Editing a minibinder against a sigma-70 family RNA polymerase sigma factor

The target, a sigma-70 family RNA polymerase sigma factor from Planctomycetia: MLNHQQQVDFSELWADAQPAVTAHVRAIIRDADAARDIVQNVAVVLLRKFDLWDPDRGFLPWALGFAKFEILAHWRDAERRRVVLDGELLDSITEMWPAATAEIEVERAALQDCLQKLPPHARELVHLRYYEDLPMPEVAERVGSSPGAVRVALLRIRRQLLSCVNRCLETLRGET

The starting binder: MKSKQELIHVIASIFGGPENAEELLEEHGITYEEVVEAAGGNKELADHKLEVIDNDSDPIIRFYVFRFLKYMVELKRKKR

A model of the two together, with the target as the first chain:
């Protein structure tokens, strides 16, 4: 039985890992509802076994190991769907997912820096459209503009952010 | 500042955009043949990944699946 601190630690680790685990399962399992059920089962198993987790081994690789077993169990059932991977392909996908997820984290950090460089008006548009998730007409109303003008401005900002992030990544990686 | 999940959602929305998988592949110079190769020659798996990128309601899921696909294509290119 997990104590309170272990339950808090698990909740934080799972919140961090869950998007990557969910995407991994979703990329393999055709039925979206089945994929959701698999991820829920993974969470239950991880919680039950959390005191067995070796912190030196990384939580995401450990969680993906259980996702592999749940995927295999799902494939044994049945009649349809056999997007069946051989075991070596599933192992390869499972092993590579943590490294790909780490690249996403580097991009997130670069985006955070690039967002700070935007002028205040551009930051406001990004905040309204992407953080508050307001539809384009509502963003336009809030800033006293038209939806068309906001769309053009956001496309320009997107290009500026993409360019900024790519420059940051090239600098961190030493690429040209 | 926003939580880690909110920032991942923002990056997924900005850089994944509302474009379909074909437009993302073109933007990044990835051919369909490379997607199949990254899926171990499994065309059905490759097509499913592209369907997820096109159609999953969660932009975070679409973004992760695309970025993993791109990562695998780039690894295969380096092995040349």
């Amino acid at each position: 039985m997990l104590n309170h601190q272990q339950q808090v630690d698990f909740s934080e680790l799972w919140a961090d890992a869950q998007p990557a685990v969910t995407a991994h399962v979703r990329a393999i399992i055709r039925d979206a509802d089945a994929a959701r059920d698999i991820v829920q089962n993974v969470a239950v198993v991880l919680l039950r076994k959390f005191d067995l987790w070796d912190p030196d081994r990384g939580f995401l690789p450990w969680a993906l190991g259980f996702a592999k077993f749940e995927i295999l169990a799902h494939w044994r059932d049945a009649e349809r769907r056999r997007v069946v991977l051989d075991g070596e392909l599933l192992d390869s996908i499972t092993e590579m997912w943590p490294a790909a997820t780490a690249e996403i984290e580097v991009e997130r950090a670069a985006l955070q820096d690039c967002l700070q460089k935007l002028p205040p008006h551009a930051r406001e548009l990004v905040h309204l459209r992407y953080y508050e998730d307001l539809p384009m007409p509502e963003v336009a109303e809030r800033v006293g503009s038209s939806p068309g003008a906001v769309r053009v401005a956001l496309l320009r900002i997107r290009r500026q952010l993409l360019s900024c992030v790519n420059r940051c990544l090239e600098t961190l990686r030493g690429e040209t | 500042m926003k939580s880690k999940q909110e920032l991942i959602h923002v990056i997924a929305s900005i850089f994944g955009g509302p474009e379909n998988a074909e437009e993302l592949l073109e933007e990044h110079g990835i051919t369909y043949e490379e997607v199949v190769e990254a899926a171990g020659g499994n065309k059905e798996l490759a097509d499913h990944k592209l369907e997820v990128i096109d159609n999953d309601s969660d932009p975070i899921i679409r973004f992760y699946v695309f970025r993993f696909l791109k990562y695998m294509v780039e690894l295969k290119r380096k092995k040349r």

Every structure and every change in binding described here comes from computation, not from measurement.

1. What does V10I + I14L + Y64F do to the starting design? It brings no predicted gain or loss, so the start remains the baseline. In binder helix 1, Ile10 adds a contact with target Leu111, and Leu14 keeps the contacts of Ile14. In helix 5, Phe64 covers target Pro19, Ala20, Ala23 and Ile104 just as tyrosine does, suggesting that the hydroxyl is dispensable.

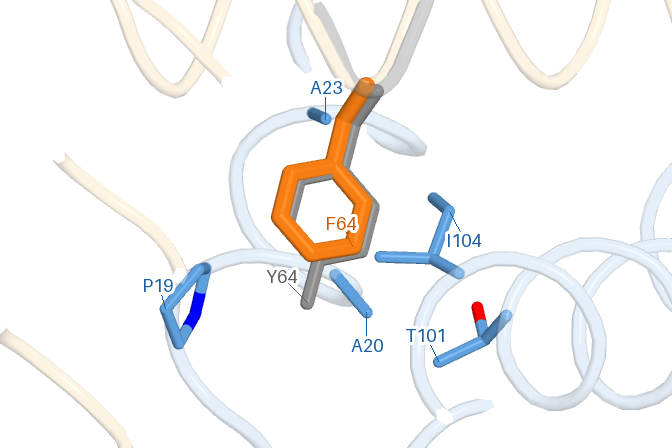
Y64F beside target Pro19, Ala20, Ala23 and Ile104, with the old side chain gray, the new one orange and target residues blue. Each close-up shows one of several predicted models, with close polar atoms joined by dashes; the discussion ignores those that don't recur across predictions.

2. How does I11F + E44M fare? It performs like the baseline in silico and is set aside. Binder Phe11 keeps target Arg108 and Leu111 and also reaches Glu107, so there seems to be room for a ring. In helix 4, binder residue 44 only grazes the target as either glutamate or methionine.

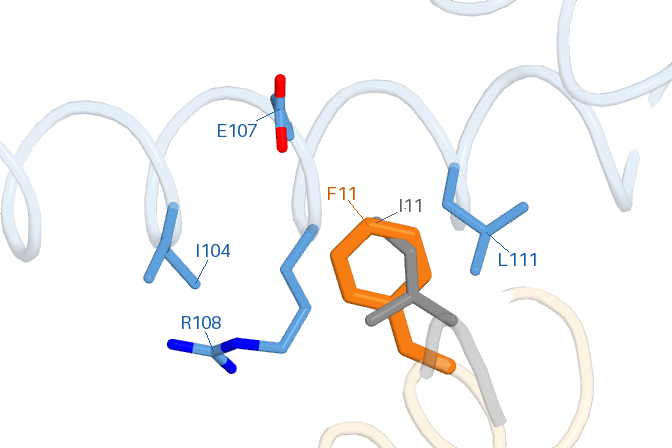
I11F with target Glu107, Arg108 and Leu111.

3. What comes of K49I + V52A + F63Y? Predicted stability hardly moves, and the baseline stays. Binder Tyr63 holds on to target Ile104 and adds a hydrogen bond to Glu107. In helix 4, however, Ile49 and Ala52 all but lose touch with target Ala27 and Arg26, respectively. These effects may cancel, or each may simply be small.

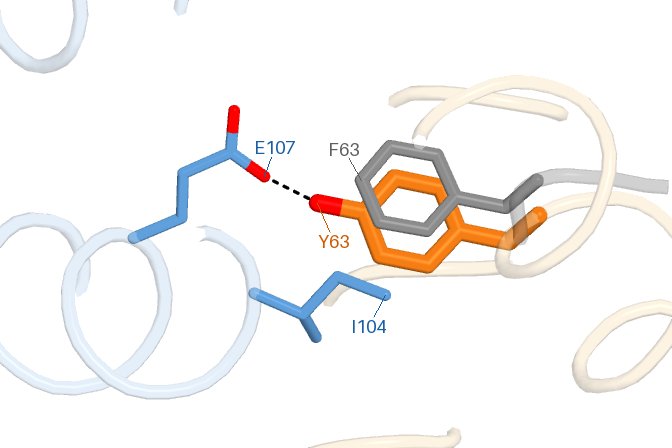
F63Y with target Ile104 and Glu107.

4. How does helix 5 respond to I61V + Y64I + V65I? The variant underperforms in silico and is dropped. The shorter binder Val61 loses target Thr22, Ile64 trades Ala20 for Trp97, and Ile65 still meets Ala23 and Ala27. A branched side chain may cover this alanine-rich surface less well than a flat ring, but no edit can be singled out.

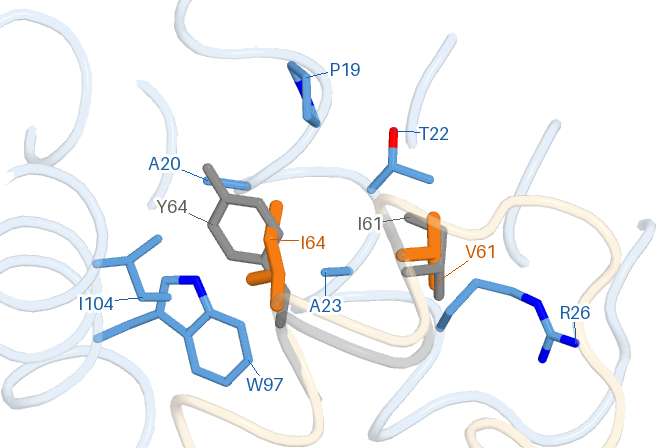
Y64I and I61V among target Pro19, Ala20, Thr22, Ala23, Arg26, Trp97 and Ile104.

5. What happens with M1L? The predicted complex is about as stable as before, and the edit is not kept. Neither methionine nor leucine at the binder's N-terminal tip makes a lasting contact with the target.

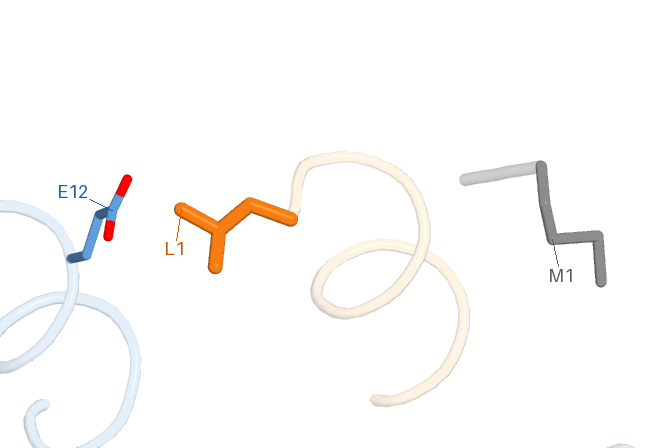
M1L with target Glu12, the old binder laid onto the new pose.

6. What is the effect of Y64K? It is predicted to destabilize the complex severely and is discarded. Binder Lys64 still lies against target Pro19, Ala20 and Ala23 but loses Ile104, and farther off the backbone hydrogen bond from binder Ile14 to target Arg158 disappears. Since phenylalanine is tolerated in step 1, the likely trouble is replacing a broad ring with a narrow, charged chain on a nonpolar patch.

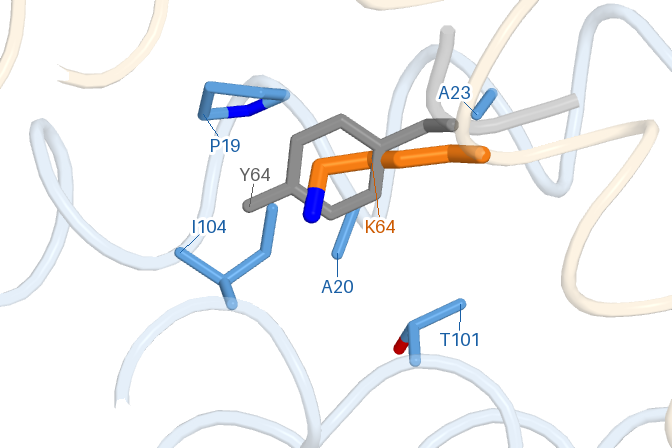
Y64K with target Pro19, Ala20, Ala23 and Ile104.

7. Where does L45N leave the design? It gives a predicted loss, so leucine stays. In binder helix 4, Leu45 rests against target Val83 and Leu85, whereas Asn45 gives these up and hydrogen-bonds to Arg30. That polar contact apparently cannot repay the lost hydrophobic packing.

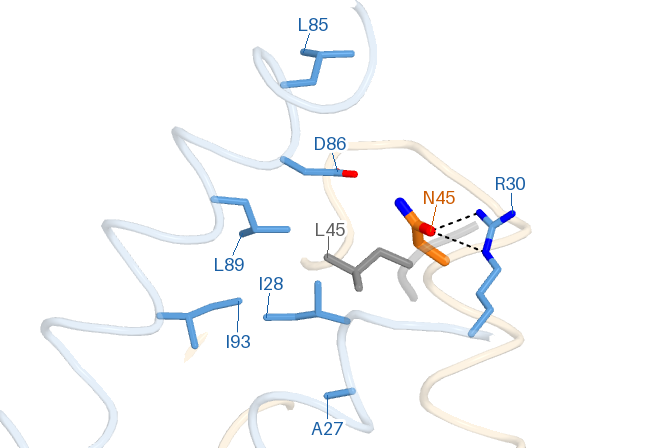
L45N with nearby target residues, including Arg30, Leu85 and Leu89.

8. What does P59K + Y71F bring? The pair outperforms the baseline in silico and takes its place. In helix 5, binder Pro59 has no steady partner, while Lys59 just brushes the oppositely charged target Asp133. Binder Phe71 keeps the tyrosine's contacts with target Met96, Ala99, Ala100 and Glu103. Charge attraction or shedding a hydroxyl beside a largely nonpolar surface could help, but the contacts do not clearly explain the gain.

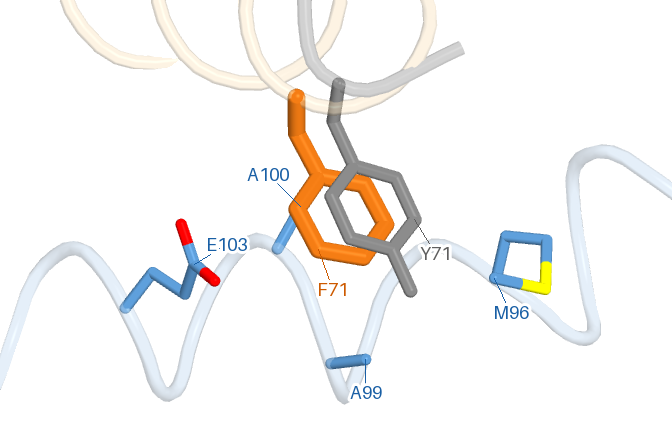
Y71F with target Met96, Ala99, Ala100 and Glu103.

9. How does I14M + V52A + F68L compare? The result is a large predicted loss, and none of it is kept. Binder Met14 loses target Leu111, and Ala52 scarcely reaches Arg26. In helix 5, Leu68 retains target Ile93 and Trp97 but lets go of Met96 and Ala100. Packing thins at each edited site, so the cost may be shared.

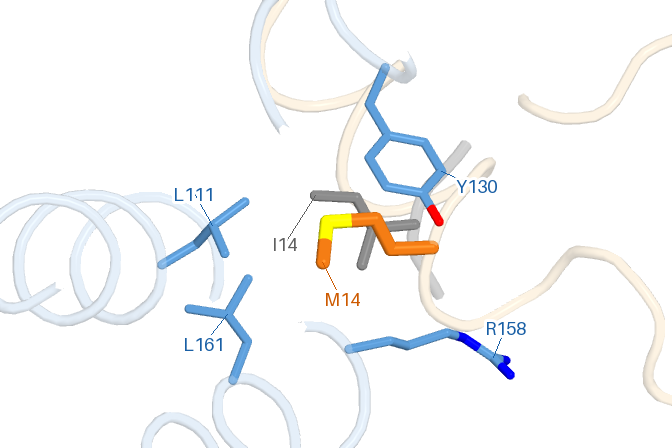
I14M with target Leu111, Tyr130, Arg158 and Leu161.

10. What follows from L7Y + H9Y + F68M? There is no clear predicted change, so the baseline holds. In helix 1, binder Tyr7 loses target Gln112 but hydrogen-bonds to the backbone of Arg108, and Tyr9 hydrogen-bonds to Asp133. Binder Met68 loses target Ala100 yet still spans Ile93, Met96 and Trp97. A long, flexible side chain may partly stand in for the ring, although the new hydrogen bonds could be masking a cost.

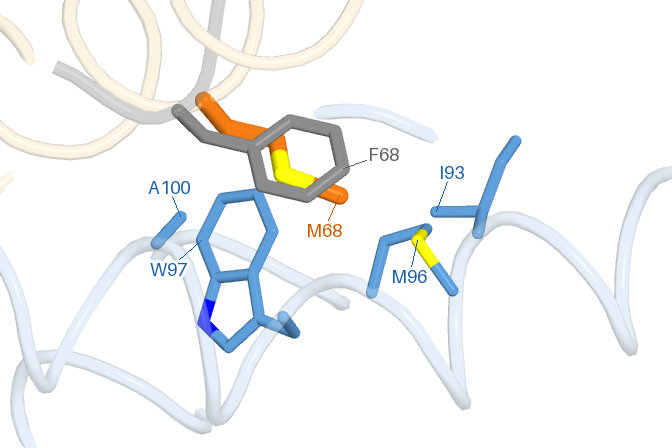
F68M with target Ile93, Met96, Trp97 and Ala100.

11. What does K2F do? It is predicted to stabilize the complex and becomes the baseline. Lys2, in the binder's N-terminal loop, has no steady contact in the preceding baseline, whereas Phe2 settles against target Leu115, Val126 and His127. Helix 1 contacts also change: binder Leu7 gains target Leu111, while binder Phe15 loses Leu111 and Leu161. Covering a mostly hydrophobic patch with the new ring probably drives the improvement.

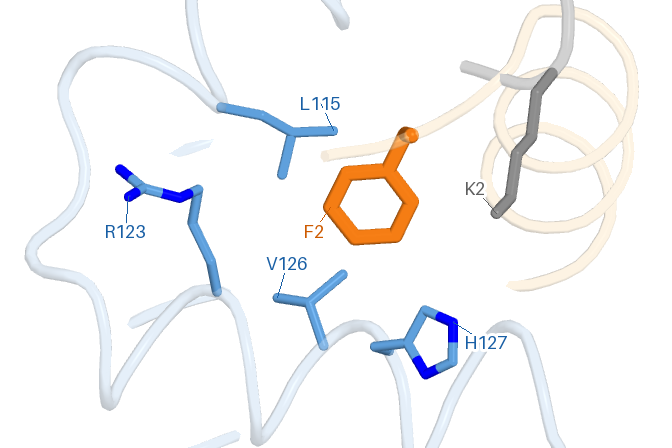
K2F with target Leu115, Arg123, Val126 and His127, the old binder laid onto the new pose.

12. How does L7A + I14Q + K59R turn out? It matches the baseline in silico and is not carried forward. Binder Ala7 loses target Leu111, and Gln14 gives up Tyr130, Leu162 and the backbone hydrogen bond to Arg158. Binder Arg59 preserves the salt bridge that Lys59 now makes with target Asp133. Binder Met1, Phe2 and Phe15 pick up contacts, which may compensate, but such tolerance is hard to explain from contacts alone.

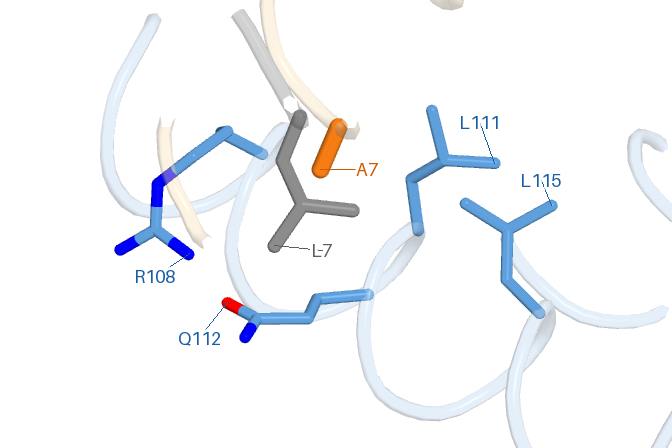
L7A with target Arg108, Leu111, Gln112 and Leu115.

13. What does F68L do on its own? This edit underperforms in silico, so phenylalanine remains. Binder Leu68 keeps target Trp97 and Ala100 but loses Ile93 and Met96, and binder Leu75 taking up Met96 does not make up for it. Here and in step 9, leucine seems too short to span the site. The larger loss in that step suggests that its other edits also cost something.

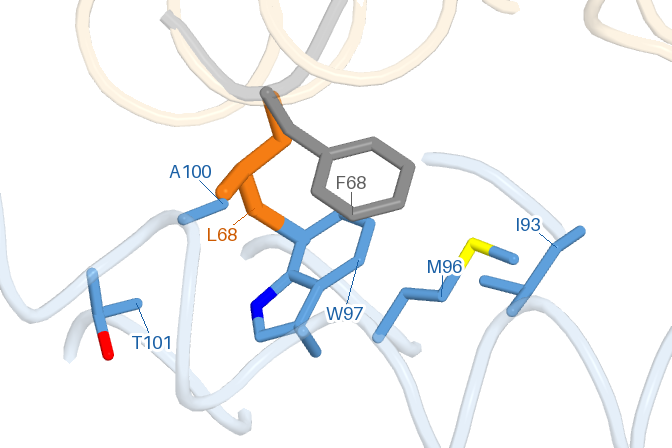
F68L with target Ile93, Met96, Trp97 and Ala100.

14. What about I8L? The prediction is essentially unchanged, and the baseline stands. In binder helix 1, Ile8 touches target Arg108, while Leu8 touches Pro19 instead. One modest contact seems to be worth about as much as the other.

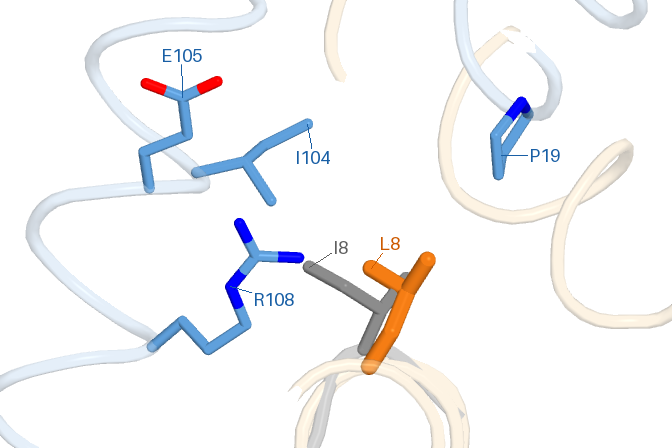
I8L with target Pro19, Ile104, Glu105 and Arg108.

15. What results from G40N + F68Y? The pair is predicted to destabilize the complex greatly and is dropped. In the baseline, binder Gly40 sits in a loop skimming target Leu89, and Phe68 lies against Ile93, Met96, Trp97 and Ala100. The variant cannot be placed reliably on the target, so its contacts are unknown. Burying a hydroxyl could be costly, as could losing a flexible loop glycine, and this step cannot separate the two.

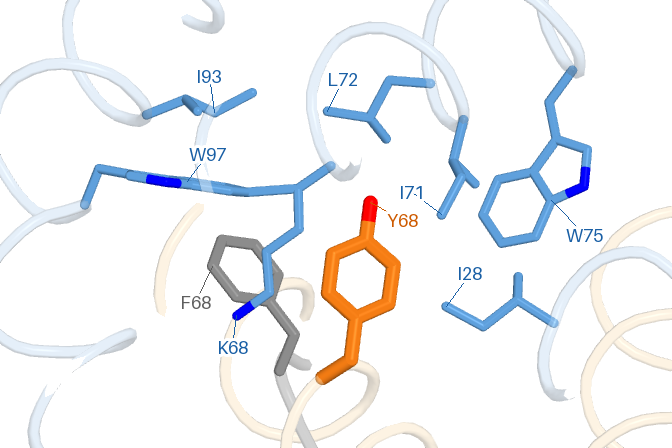
F68Y with target residues including Ile28, Trp75, Ile93 and Trp97.

16. How does helix 1 take E6W + V10G? The variant underperforms by a wide margin in silico and is discarded. Binder Trp6 adds target Leu115 and Tyr130 to the glutamate's contact with Tyr131. Binder Val10 nestles among target Leu111, Val126, Tyr130 and Tyr131, but Gly10 hardly touches even Leu111. Glycine probably leaves a cavity and weakens the helix, though the bulky tryptophan may contribute, since binder Phe2 also loses target His127.

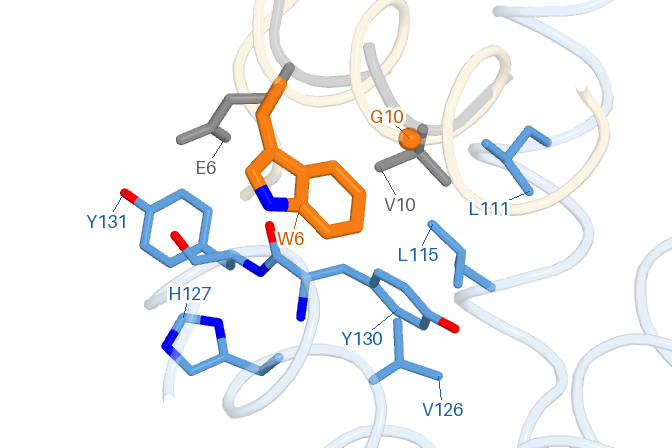
E6W and V10G among target Leu111, Leu115, Val126, His127, Tyr130 and Tyr131.

17. What changes with F63I? A predicted loss follows, and the edit is not kept. In helix 5, binder Phe63 leans on target Ile104, whereas Ile63 finds no stable partner. Tyrosine preserves that contact in step 3, so the position appears to need the reach of an aromatic ring, beyond mere hydrophobicity.

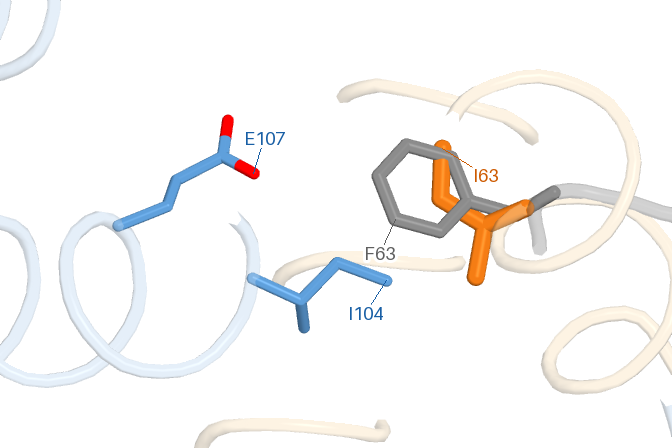
F63I with target Ile104 and Glu107.

18. What does E6M + I14L + K49Q yield? It gives a predicted gain and becomes the baseline. Binder Met6 offers target Tyr131 a nonpolar neighbor in place of glutamate. Leu14 keeps target Tyr130 and the backbone hydrogen bond to Arg158, while trading Leu162 for packing against Arg158. In helix 4, Gln49 stays on target Ala27 and adds a hydrogen bond to its backbone. Any of these could help, although I14L is also part of the neutral step 1.

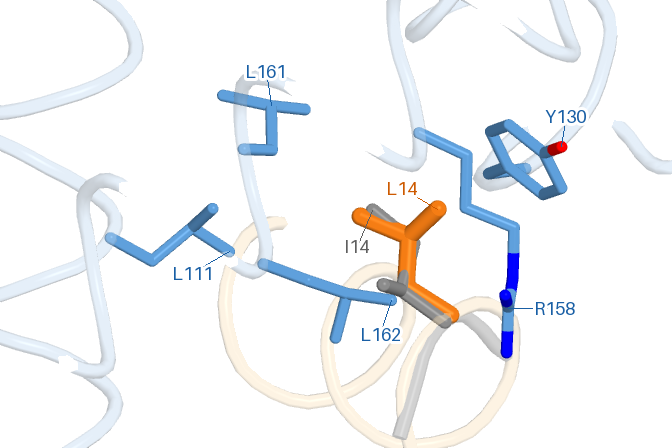
I14L with target Leu111, Tyr130, Arg158, Leu161 and Leu162.

The best design overall is that of step 18. It carries K2F + E6M + I14L + K49Q + P59K + Y71F, has a confidently modelled interface and far outperforms the start in silico.

Its sequence: MFSKQMLIHVIASLFGGPENAEELLEEHGITYEEVVEAAGGNKELADHQLEVIDNDSDKIIRFYVFRFLKFMVELKRKKR

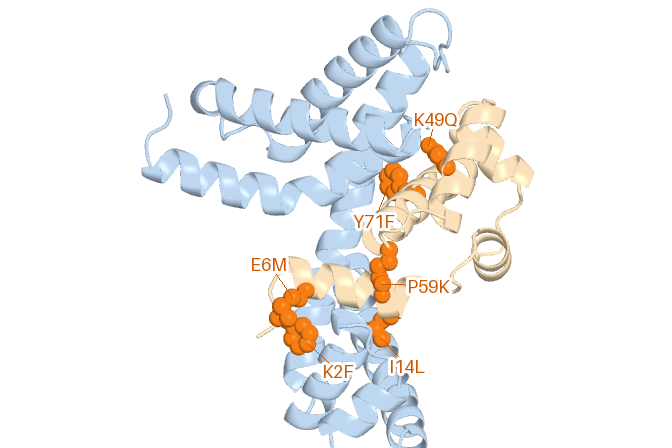
The final complex, with the target pale blue, the binder pale orange and side chains that differ from the start as orange spheres.

The predictions favor a binder that covers this target's nonpolar patches with side chains long enough to span them. The clearest cases are aromatic: binder Phe2 on target Leu115, Val126 and His127; Phe63 on Ile104; Tyr64 on Pro19, Ala20, Ala23 and Ile104; and Phe68 on Ile93, Met96, Trp97 and Ala100. Binder position 45 prefers a hydrophobic residue facing the target's Leu85 region. With less certainty, position 10 suits valine or isoleucine against target Leu111, Tyr130 and Tyr131.

Other favored features appear only in combination: binder Lys59 near target Asp133, Phe71 over Met96 and Ala100, Met6 on Tyr131, Leu14 beside Tyr130 and Arg158, and Gln49 at the Ala27 backbone. The model also retains salt bridges from binder Lys4, Asp56 and Arg67 to target Asp16, Arg26 and Glu107, respectively, though no step tests them.

The predictions argue against lysine at binder position 64, asparagine at 45, isoleucine at 63 and leucine at 68. Glycine at 10, tyrosine at 68 and isoleucine at 64 are suspect, but each is tried only alongside other edits. At this interface, the models suggest preserving hydrophobic coverage first and adding hydrogen bonds where they cost none of it.